# Side-chain substitutions in a nanobody against a CinA domain protein

The target is a bacterial CinA C-terminal domain-containing protein.

Target sequence: MEKKLLETIKKVHVFFKQNGYTLSVAESCTGGLISHLITALPGASIFFEAGVVSYSADAKSSLLEVSRDCINRYGVVSPETAREMAEKIRRLTDTDFSLSTTGNLGPDVLEGKERGLIFIAVRMRRKTAVRELRLKGPRGKIKEEASLLALQFLLEIADKQETDQRKFR

Starting nanobody: QVQLVESGGGLVQPGGSLRLSCAASGRFEEIPNINWVRQPPGKGLEWVSGIYLEVNYKTYADSVEGRFTIIRDNDKKMVYLQMTSLKTEDTAVYYCARTGGRRRYFEYEGQGTQVTVSS

Computed backbone of the complex, before any changes:
Amino acid sequence: MEKKLLETIKKVHVFFKQNGYTLSVAESCTGGLISHLITALPGASIFFEAGVVSYSADAKSSLLEVSRDCINRYGVVSPETAREMAEKIRRLTDTDFSLSTTGNLGPDVLEGKERGLIFIAVRMRRKTAVRELRLKGPRGKIKEEASLLALQFLLEIADKQETDQRKFR
Amino acid sequence: QVQLVESGGGLVQPGGSLRLSCAASGRFEEIPNINWVRQPPGKGLEWVSGIYLEVNYKTYADSVEGRFTIIRDNDKKMVYLQMTSLKTEDTAVYYCARTGGRRRYFEYEGQGTQVTVSS
């Protein structure tokens, strides 16, 4: 896990720096771990604009401007909330990409949803991609794995966007 | 200044394999990335695969993922494109390229290497 995390963080740094892209992050269940991992290597300030931890439902509304209607209809553990978190942090920070996480680390059921149900989202200028994760294990392991998978998802989506936008000379 | 020159094209049958080479002149360690792009007959250029050399991060177009492998050899200052399970759609002139400046475009200077996949 730690070696794979480091490799993934290095790839994020290289990709965003070499392509001149900027990134913001909105975290809930990951609790700031994604932002911590990004800033663990020097040079993060070149591309990383902000990380916001909006842990409660109220904080998602007050800090990120996630709509109350979205939270009331779908809950905080939902693809709709993950989508809004990513869209709102990108708008607030004016970055090329953003990444969000929200979910249930356990041990108890939350909103009728089982432990380990997590949604991650990546927002770019015109599109938002959302992925569902179903993770198992102790709370700390789920948190770390969600953070790794979110960063890998970010690279997957961002790389495809970069390829679509490049010109030839 | 670093120049990239591709070679290794040829005629192969569908399902066949071929390895393209990209030779880098100058300071290989200063190249941030190397990419393969191709131009099918009568069509525009399309990106095939790339590698961010510092971190050995390899990327592939959907149409070639699982069939093509980009490979680096630091000792020889070479990057290869190992192509397998070739299809007629892979027929193209292949170029190796780097990104220009701040990601505005791919830069390629070679004449390309022709790959023809035909029965």

All structures and binding effects described here are computed by a model, not measured.

## Round 1: Y57W

Computed binding goes up sharply with Y57W. The binder's Y57 lies against the target's helical residues K11 and L155. Tryptophan keeps both and also reaches F15 and D159, suggesting that its larger ring system covers this surface more fully. Elsewhere, binder E54 comes against target V14, and binder Y105 gains a backbone hydrogen bond to target R166. The variant becomes the running best.

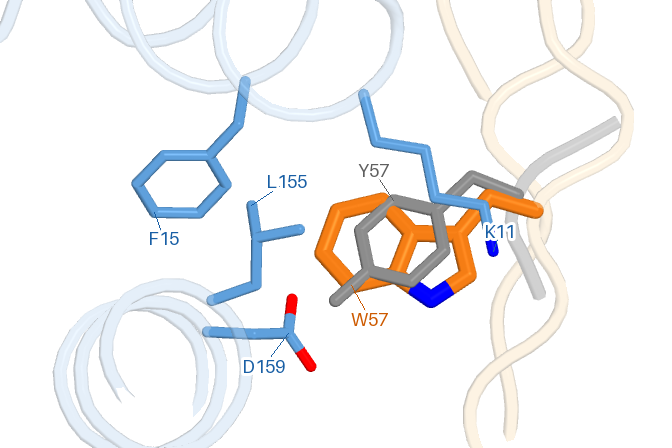
Y57W beside target K11, F15, L155 and D159, with the old side chain gray, the new one orange and target residues blue. Dashes in these pictures mark polar contacts in a single prediction; the text follows the consensus of the predictions, so the two can differ.

## Round 2: N33Q

N33Q is predicted to be helpful and is carried forward. Binder N33 only grazes target Q18, whereas glutamine, longer by a methylene, hydrogen-bonds to the target's loop residue R166. That extra reach is a likely source of the gain, although other contacts shift too. Binder E107 forms a salt bridge with target R169, and binder Y52 settles against target D159 while losing its hydrogen bond to N19.

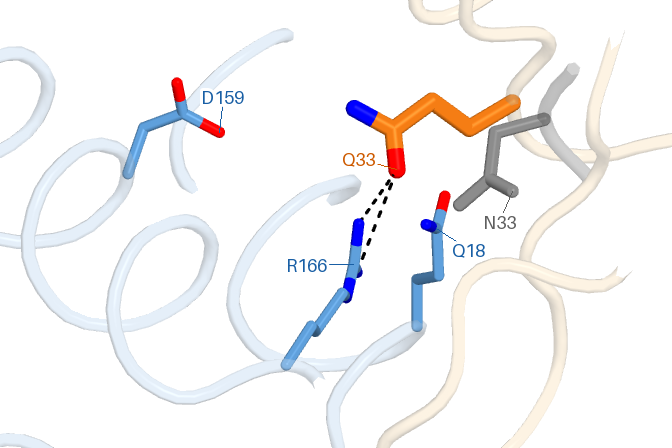
N33Q with target Q18, D159 and R166.

## Round 3: E107L

E107L is predicted to be harmless but no improvement, so the running best stands. Leucine gives up the glutamate's salt bridge to target R169 yet still rests against that residue. The charge pair apparently adds little on balance, as is common where water competes for both partners.

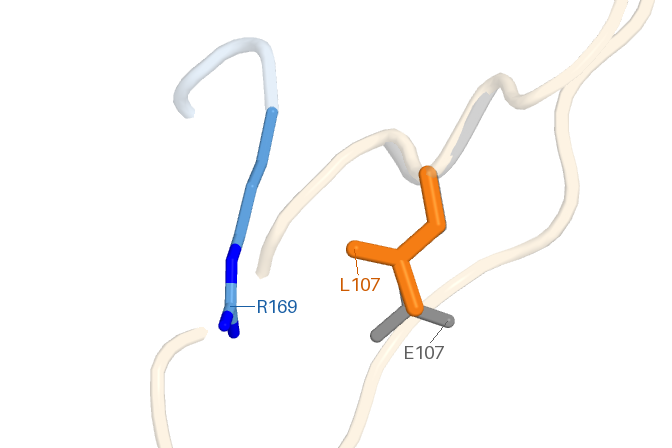
E107L next to target R169.

## Round 4: P32Y/Q33N/G101P/F106L

The P32Y/Q33N/G101P/F106L variant is predicted to bind more weakly and is dropped. In the binder, Y32 keeps proline's contact with target Q18, and P101 loses glycine's faint contacts with Q18 and N19. Binder L106, like phenylalanine, lies against target R166 and F168 and pairs its backbone with strand residues K167 and R169.

Q33N exchanges the hydrogen bond to target R166 for one to Q18. Because it reverses a helpful substitution, it is a plausible cause, but this round does not isolate it.

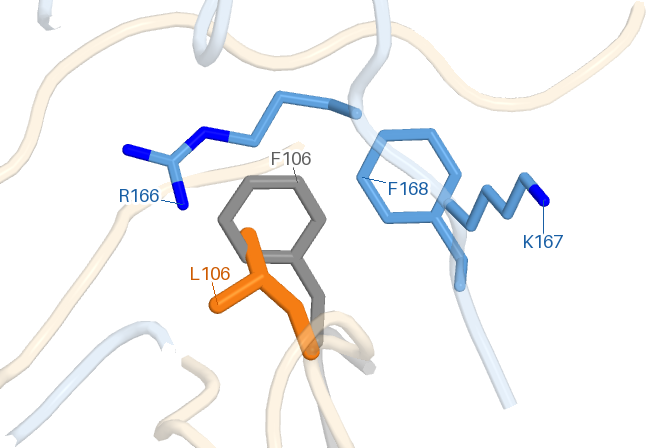
F106L with target R166, K167 and F168, the old binder laid onto the new pose.

## Round 5: W57Q/T59K/E107Y/Y108D

Together, W57Q/T59K/E107Y/Y108D are predicted to destabilize the complex severely, and none is kept. The variant cannot be placed reliably, so only the former contacts offer clues. W57Q removes a broad ring from the target's helices, T59K alters a marginal contact with target D159, and E107Y removes the charge facing R169. Y108D puts a small acid where an aromatic ring lay against target F168 and R169. Lost aromatic packing may be responsible, but the effects cannot be separated.

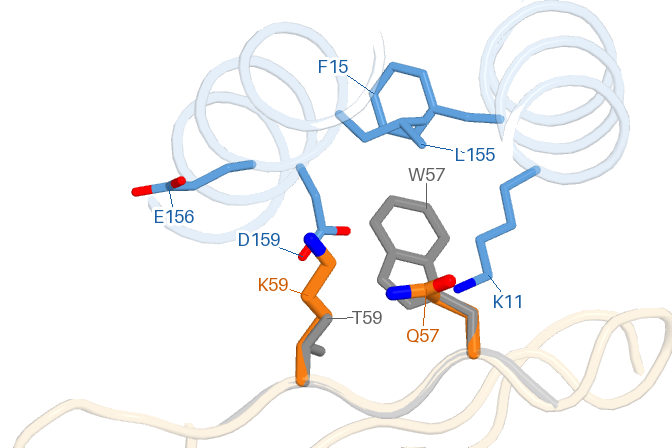
W57Q/T59K laid onto the earlier design's pose, with target K11, F15, L155, E156 and D159.

## Round 6: F106I

With F106I, computed binding goes down steeply, and the running best retains phenylalanine. Isoleucine still touches target R166 and F168 and keeps the backbone hydrogen bonds to K167 and R169, so its own contacts do not explain the drop. However, binder T99 loses contact with target R166, and binder Y108 with target F168. Branching close to the backbone may fit poorly here and disturb the neighbouring packing.

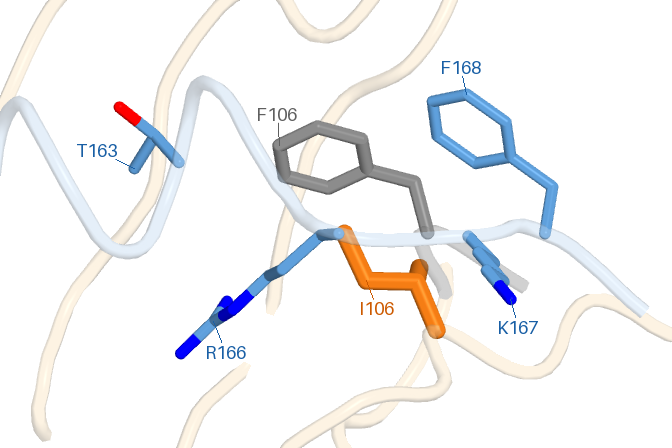
F106I among target T163, R166, K167 and F168.

## Round 7: Y52S

Y52S is far inferior by the score and is set aside. Binder Y52 lies against F15 and Q18 on a target helix and hydrogen-bonds to D159. The serine variant has no trustworthy modelled position. Although serine retains a hydroxyl, it is probably too small to fill the ring's space or reach the same partners.

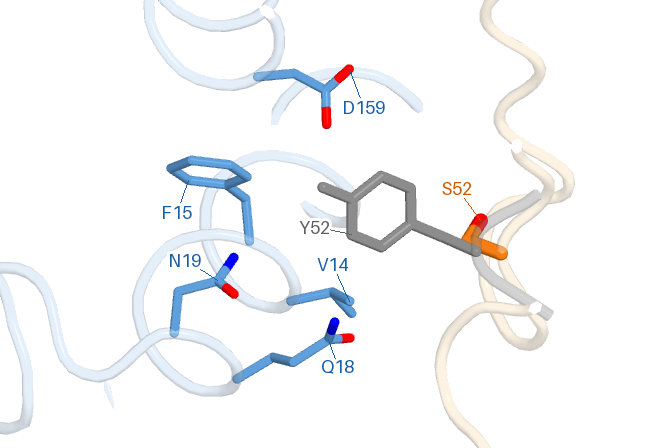
Y52S laid onto the earlier design's pose, with target V14, F15, Q18, N19 and D159.

## Round 8: Y52W/E54A/Y105E/F106I

The combination Y52W/E54A/Y105E/F106I is predicted to be very harmful, leaving the running best unchanged. Binder W52 covers target V14, F15 and Q18 but lacks the hydrogen bond to D159, and E54A removes a glancing contact with V14. Y105E trades packing against target K167 and R169 for a salt bridge to R169. With isoleucine at 106, binder T99 and Y108 lose the same contacts as in round 6. F106I could account for the decline alone, so little can be inferred about its companions.

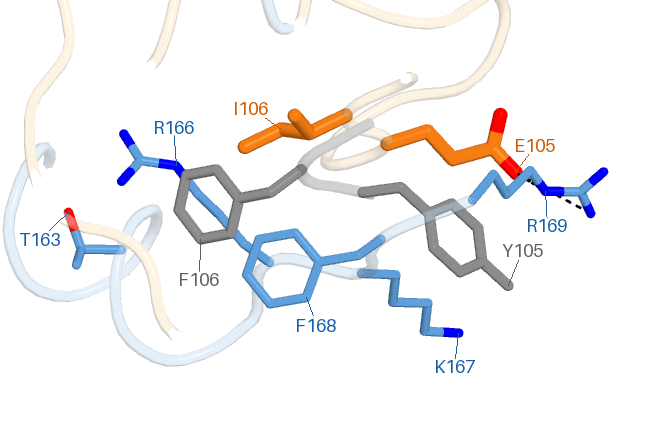
Y105E/F106I with target T163, R166, K167, F168 and R169.

## Round 9: P32Y

Computed binding is essentially unchanged by P32Y, which is not adopted. Tyrosine preserves proline's contact with target Q18, extends to V14 and hydrogen-bonds to N19, while binder R104 loses its packing against target Y21. These changes may offset each other; added contacts need not improve a prediction.

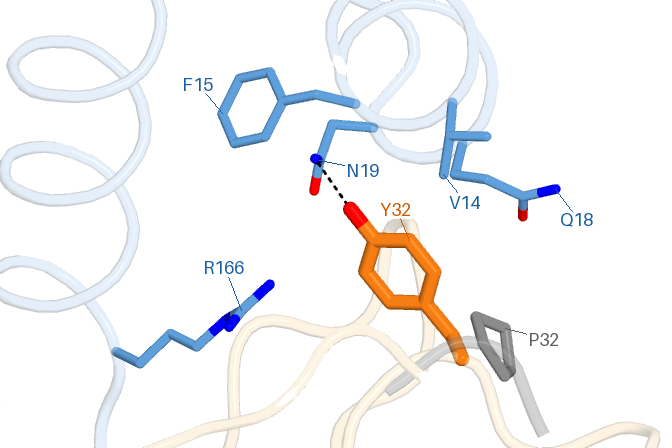
P32Y beside target V14, F15, Q18, N19 and R166.

## Round 10: Y52F/T59S/G101V/R103K

A nanobody carrying Y52F/T59S/G101V/R103K is predicted to bind far more weakly and is discarded. Binder F52, S59 and V101 make no persistent target contact. Binder K103 brushes target Y21, whereas arginine brushed R169, and binder E107 loses its salt bridge. Of the replaced residues, only Y52 had substantial contacts, so removing the hydroxyl that can bond to target D159 is a reasonable suspect, though untested alone.

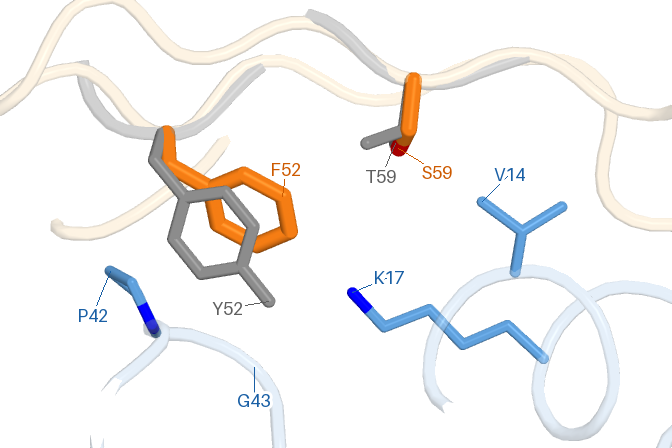
Y52F/T59S with target V14, K17, P42 and G43, the old binder laid onto the new pose.

## Round 11: F106H

F106H is predicted to destabilize the complex greatly and is not kept. Histidine reproduces phenylalanine's packing against target R166 and F168 and its backbone bonds to K167 and R169, so the contacts leave the loss unexplained. One possibility is that burying the polar imidazole costs hydration without supplying a compensating interaction.

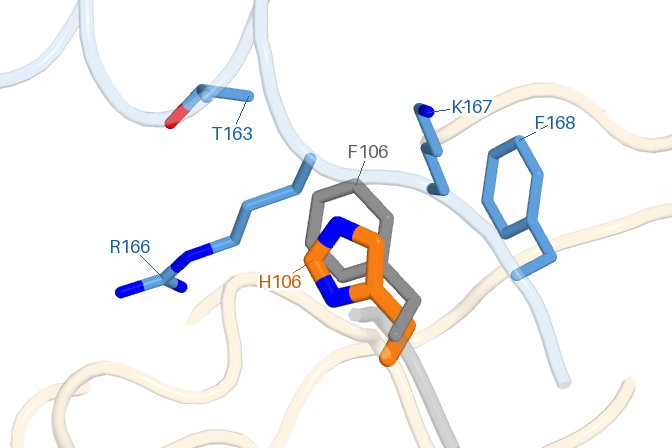
F106H with target T163, R166, K167 and F168.

## Round 12: G101P/Y105E/F106L/E107L

The G101P/Y105E/F106L/E107L variant is predicted to bind more tightly and becomes the running best. The salt bridge to target R169 moves from binder position 107 to E105, while L107 still lies against the arginine. Binder L106 preserves phenylalanine's packing and backbone pairing, perhaps because leucine is nonpolar and, unlike isoleucine, unbranched at the β-carbon. Binder P101 has no lasting target contact but may stiffen its loop.

Elsewhere, binder Q33 and Y52 gain hydrogen bonds to target N19, Y52 releases target D159, and binder W47 meets target R166. No single substitution can be credited.

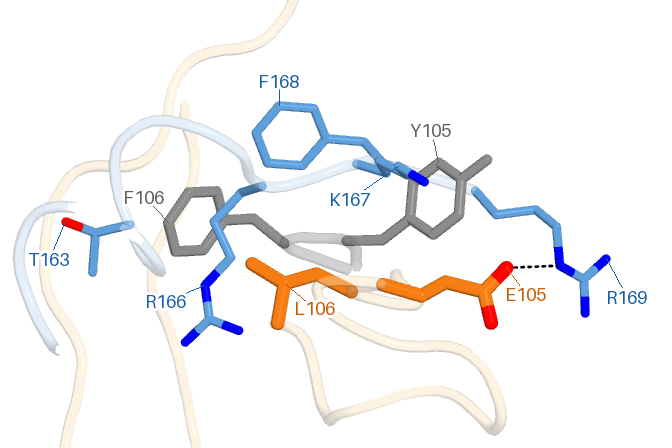
Y105E/F106L alongside target T163, R166, K167, F168 and R169.

## Round 13: L106G

Computed binding goes down with L106G, so leucine stays. Glycine maintains the backbone hydrogen bonds to target K167 and R169 but has no side chain to set against R166 and F168. Binder L45 and W47 also lose contact with target F168 and R166, respectively, although binder N35 now reaches both. Backbone pairing alone apparently cannot replace a well-fitted nonpolar side chain.

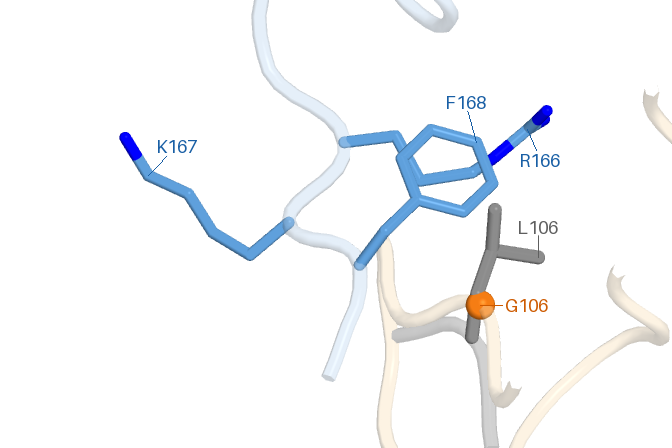
L106G with target R166, K167 and F168.

## Round 14: G100D

G100D is inferior by the score and is not carried forward. Binder G100 has no stable target contact, whereas aspartate forms a salt bridge with target R169. Meanwhile, binder R103 loses its salt bridge to target D96, its packing against Y21 and its hydrogen bond to the G20 backbone. The new charge, or the loss of glycine's flexibility, may rearrange the loop at a net cost.

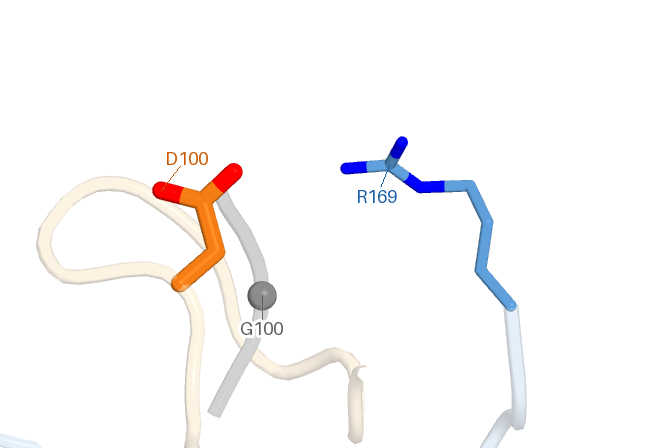
G100D next to target R169.

## Round 15: R104H

R104H is predicted to be neutral, and the running best keeps arginine. Both residues engage target Y21, E162 and Q165 and pair their backbone with K167. Histidine hydrogen-bonds to E162 and packs against Y21, reversing arginine's arrangement. Keeping the same partners may explain the tolerance.

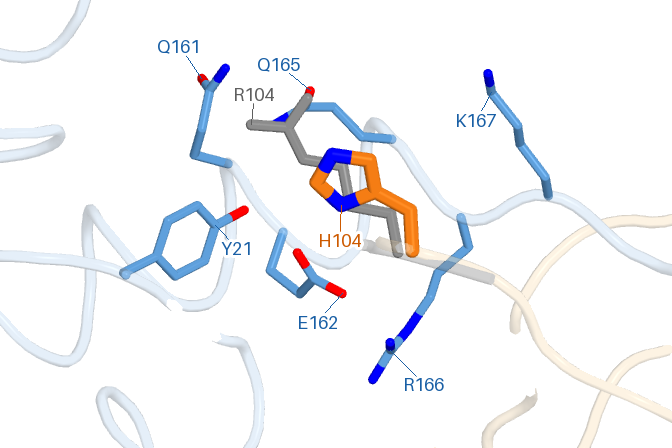
R104H among target Y21, Q161, E162, Q165, R166 and K167.

## The final design: N33Q/Y57W/G101P/Y105E/F106L/E107L

The best design overall is the round 12 variant, which has a confidently modelled interface and is predicted to bind far more tightly than the start.

Final nanobody: QVQLVESGGGLVQPGGSLRLSCAASGRFEEIPQINWVRQPPGKGLEWVSGIYLEVNWKTYADSVEGRFTIIRDNDKKMVYLQMTSLKTEDTAVYYCARTGPRRRELLYEGQGTQVTVSS

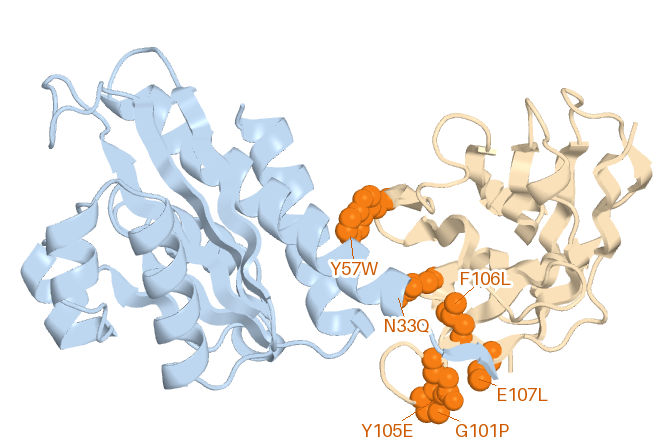
The final complex, with the target pale blue, the binder pale orange and side chains that differ from the start as orange spheres.

## What this target wants from a binder

Against the target's helices, the predictions favor aromatic binder residues: tryptophan at 57, covering target K11, F15, L155 and D159, and tyrosine at 52, combining packing with a hydrogen bond. At binder position 33 they prefer glutamine, which reaches target R166, to asparagine.

Along the target's K167–R169 strand, they favor backbone pairing through binder positions 104, 106 and 108, with leucine or phenylalanine at 106. The best design also keeps Y108 against target F168, offers E105 to target R169 and sets R103 against target D96, although these side chains are not tested singly. Binder positions 32, 104 and 107 tolerate the single substitutions tried.

The predictions argue against isoleucine, histidine or glycine at 106, serine at 52 and aspartate at 100, where a new salt bridge comes with the loss of established contacts.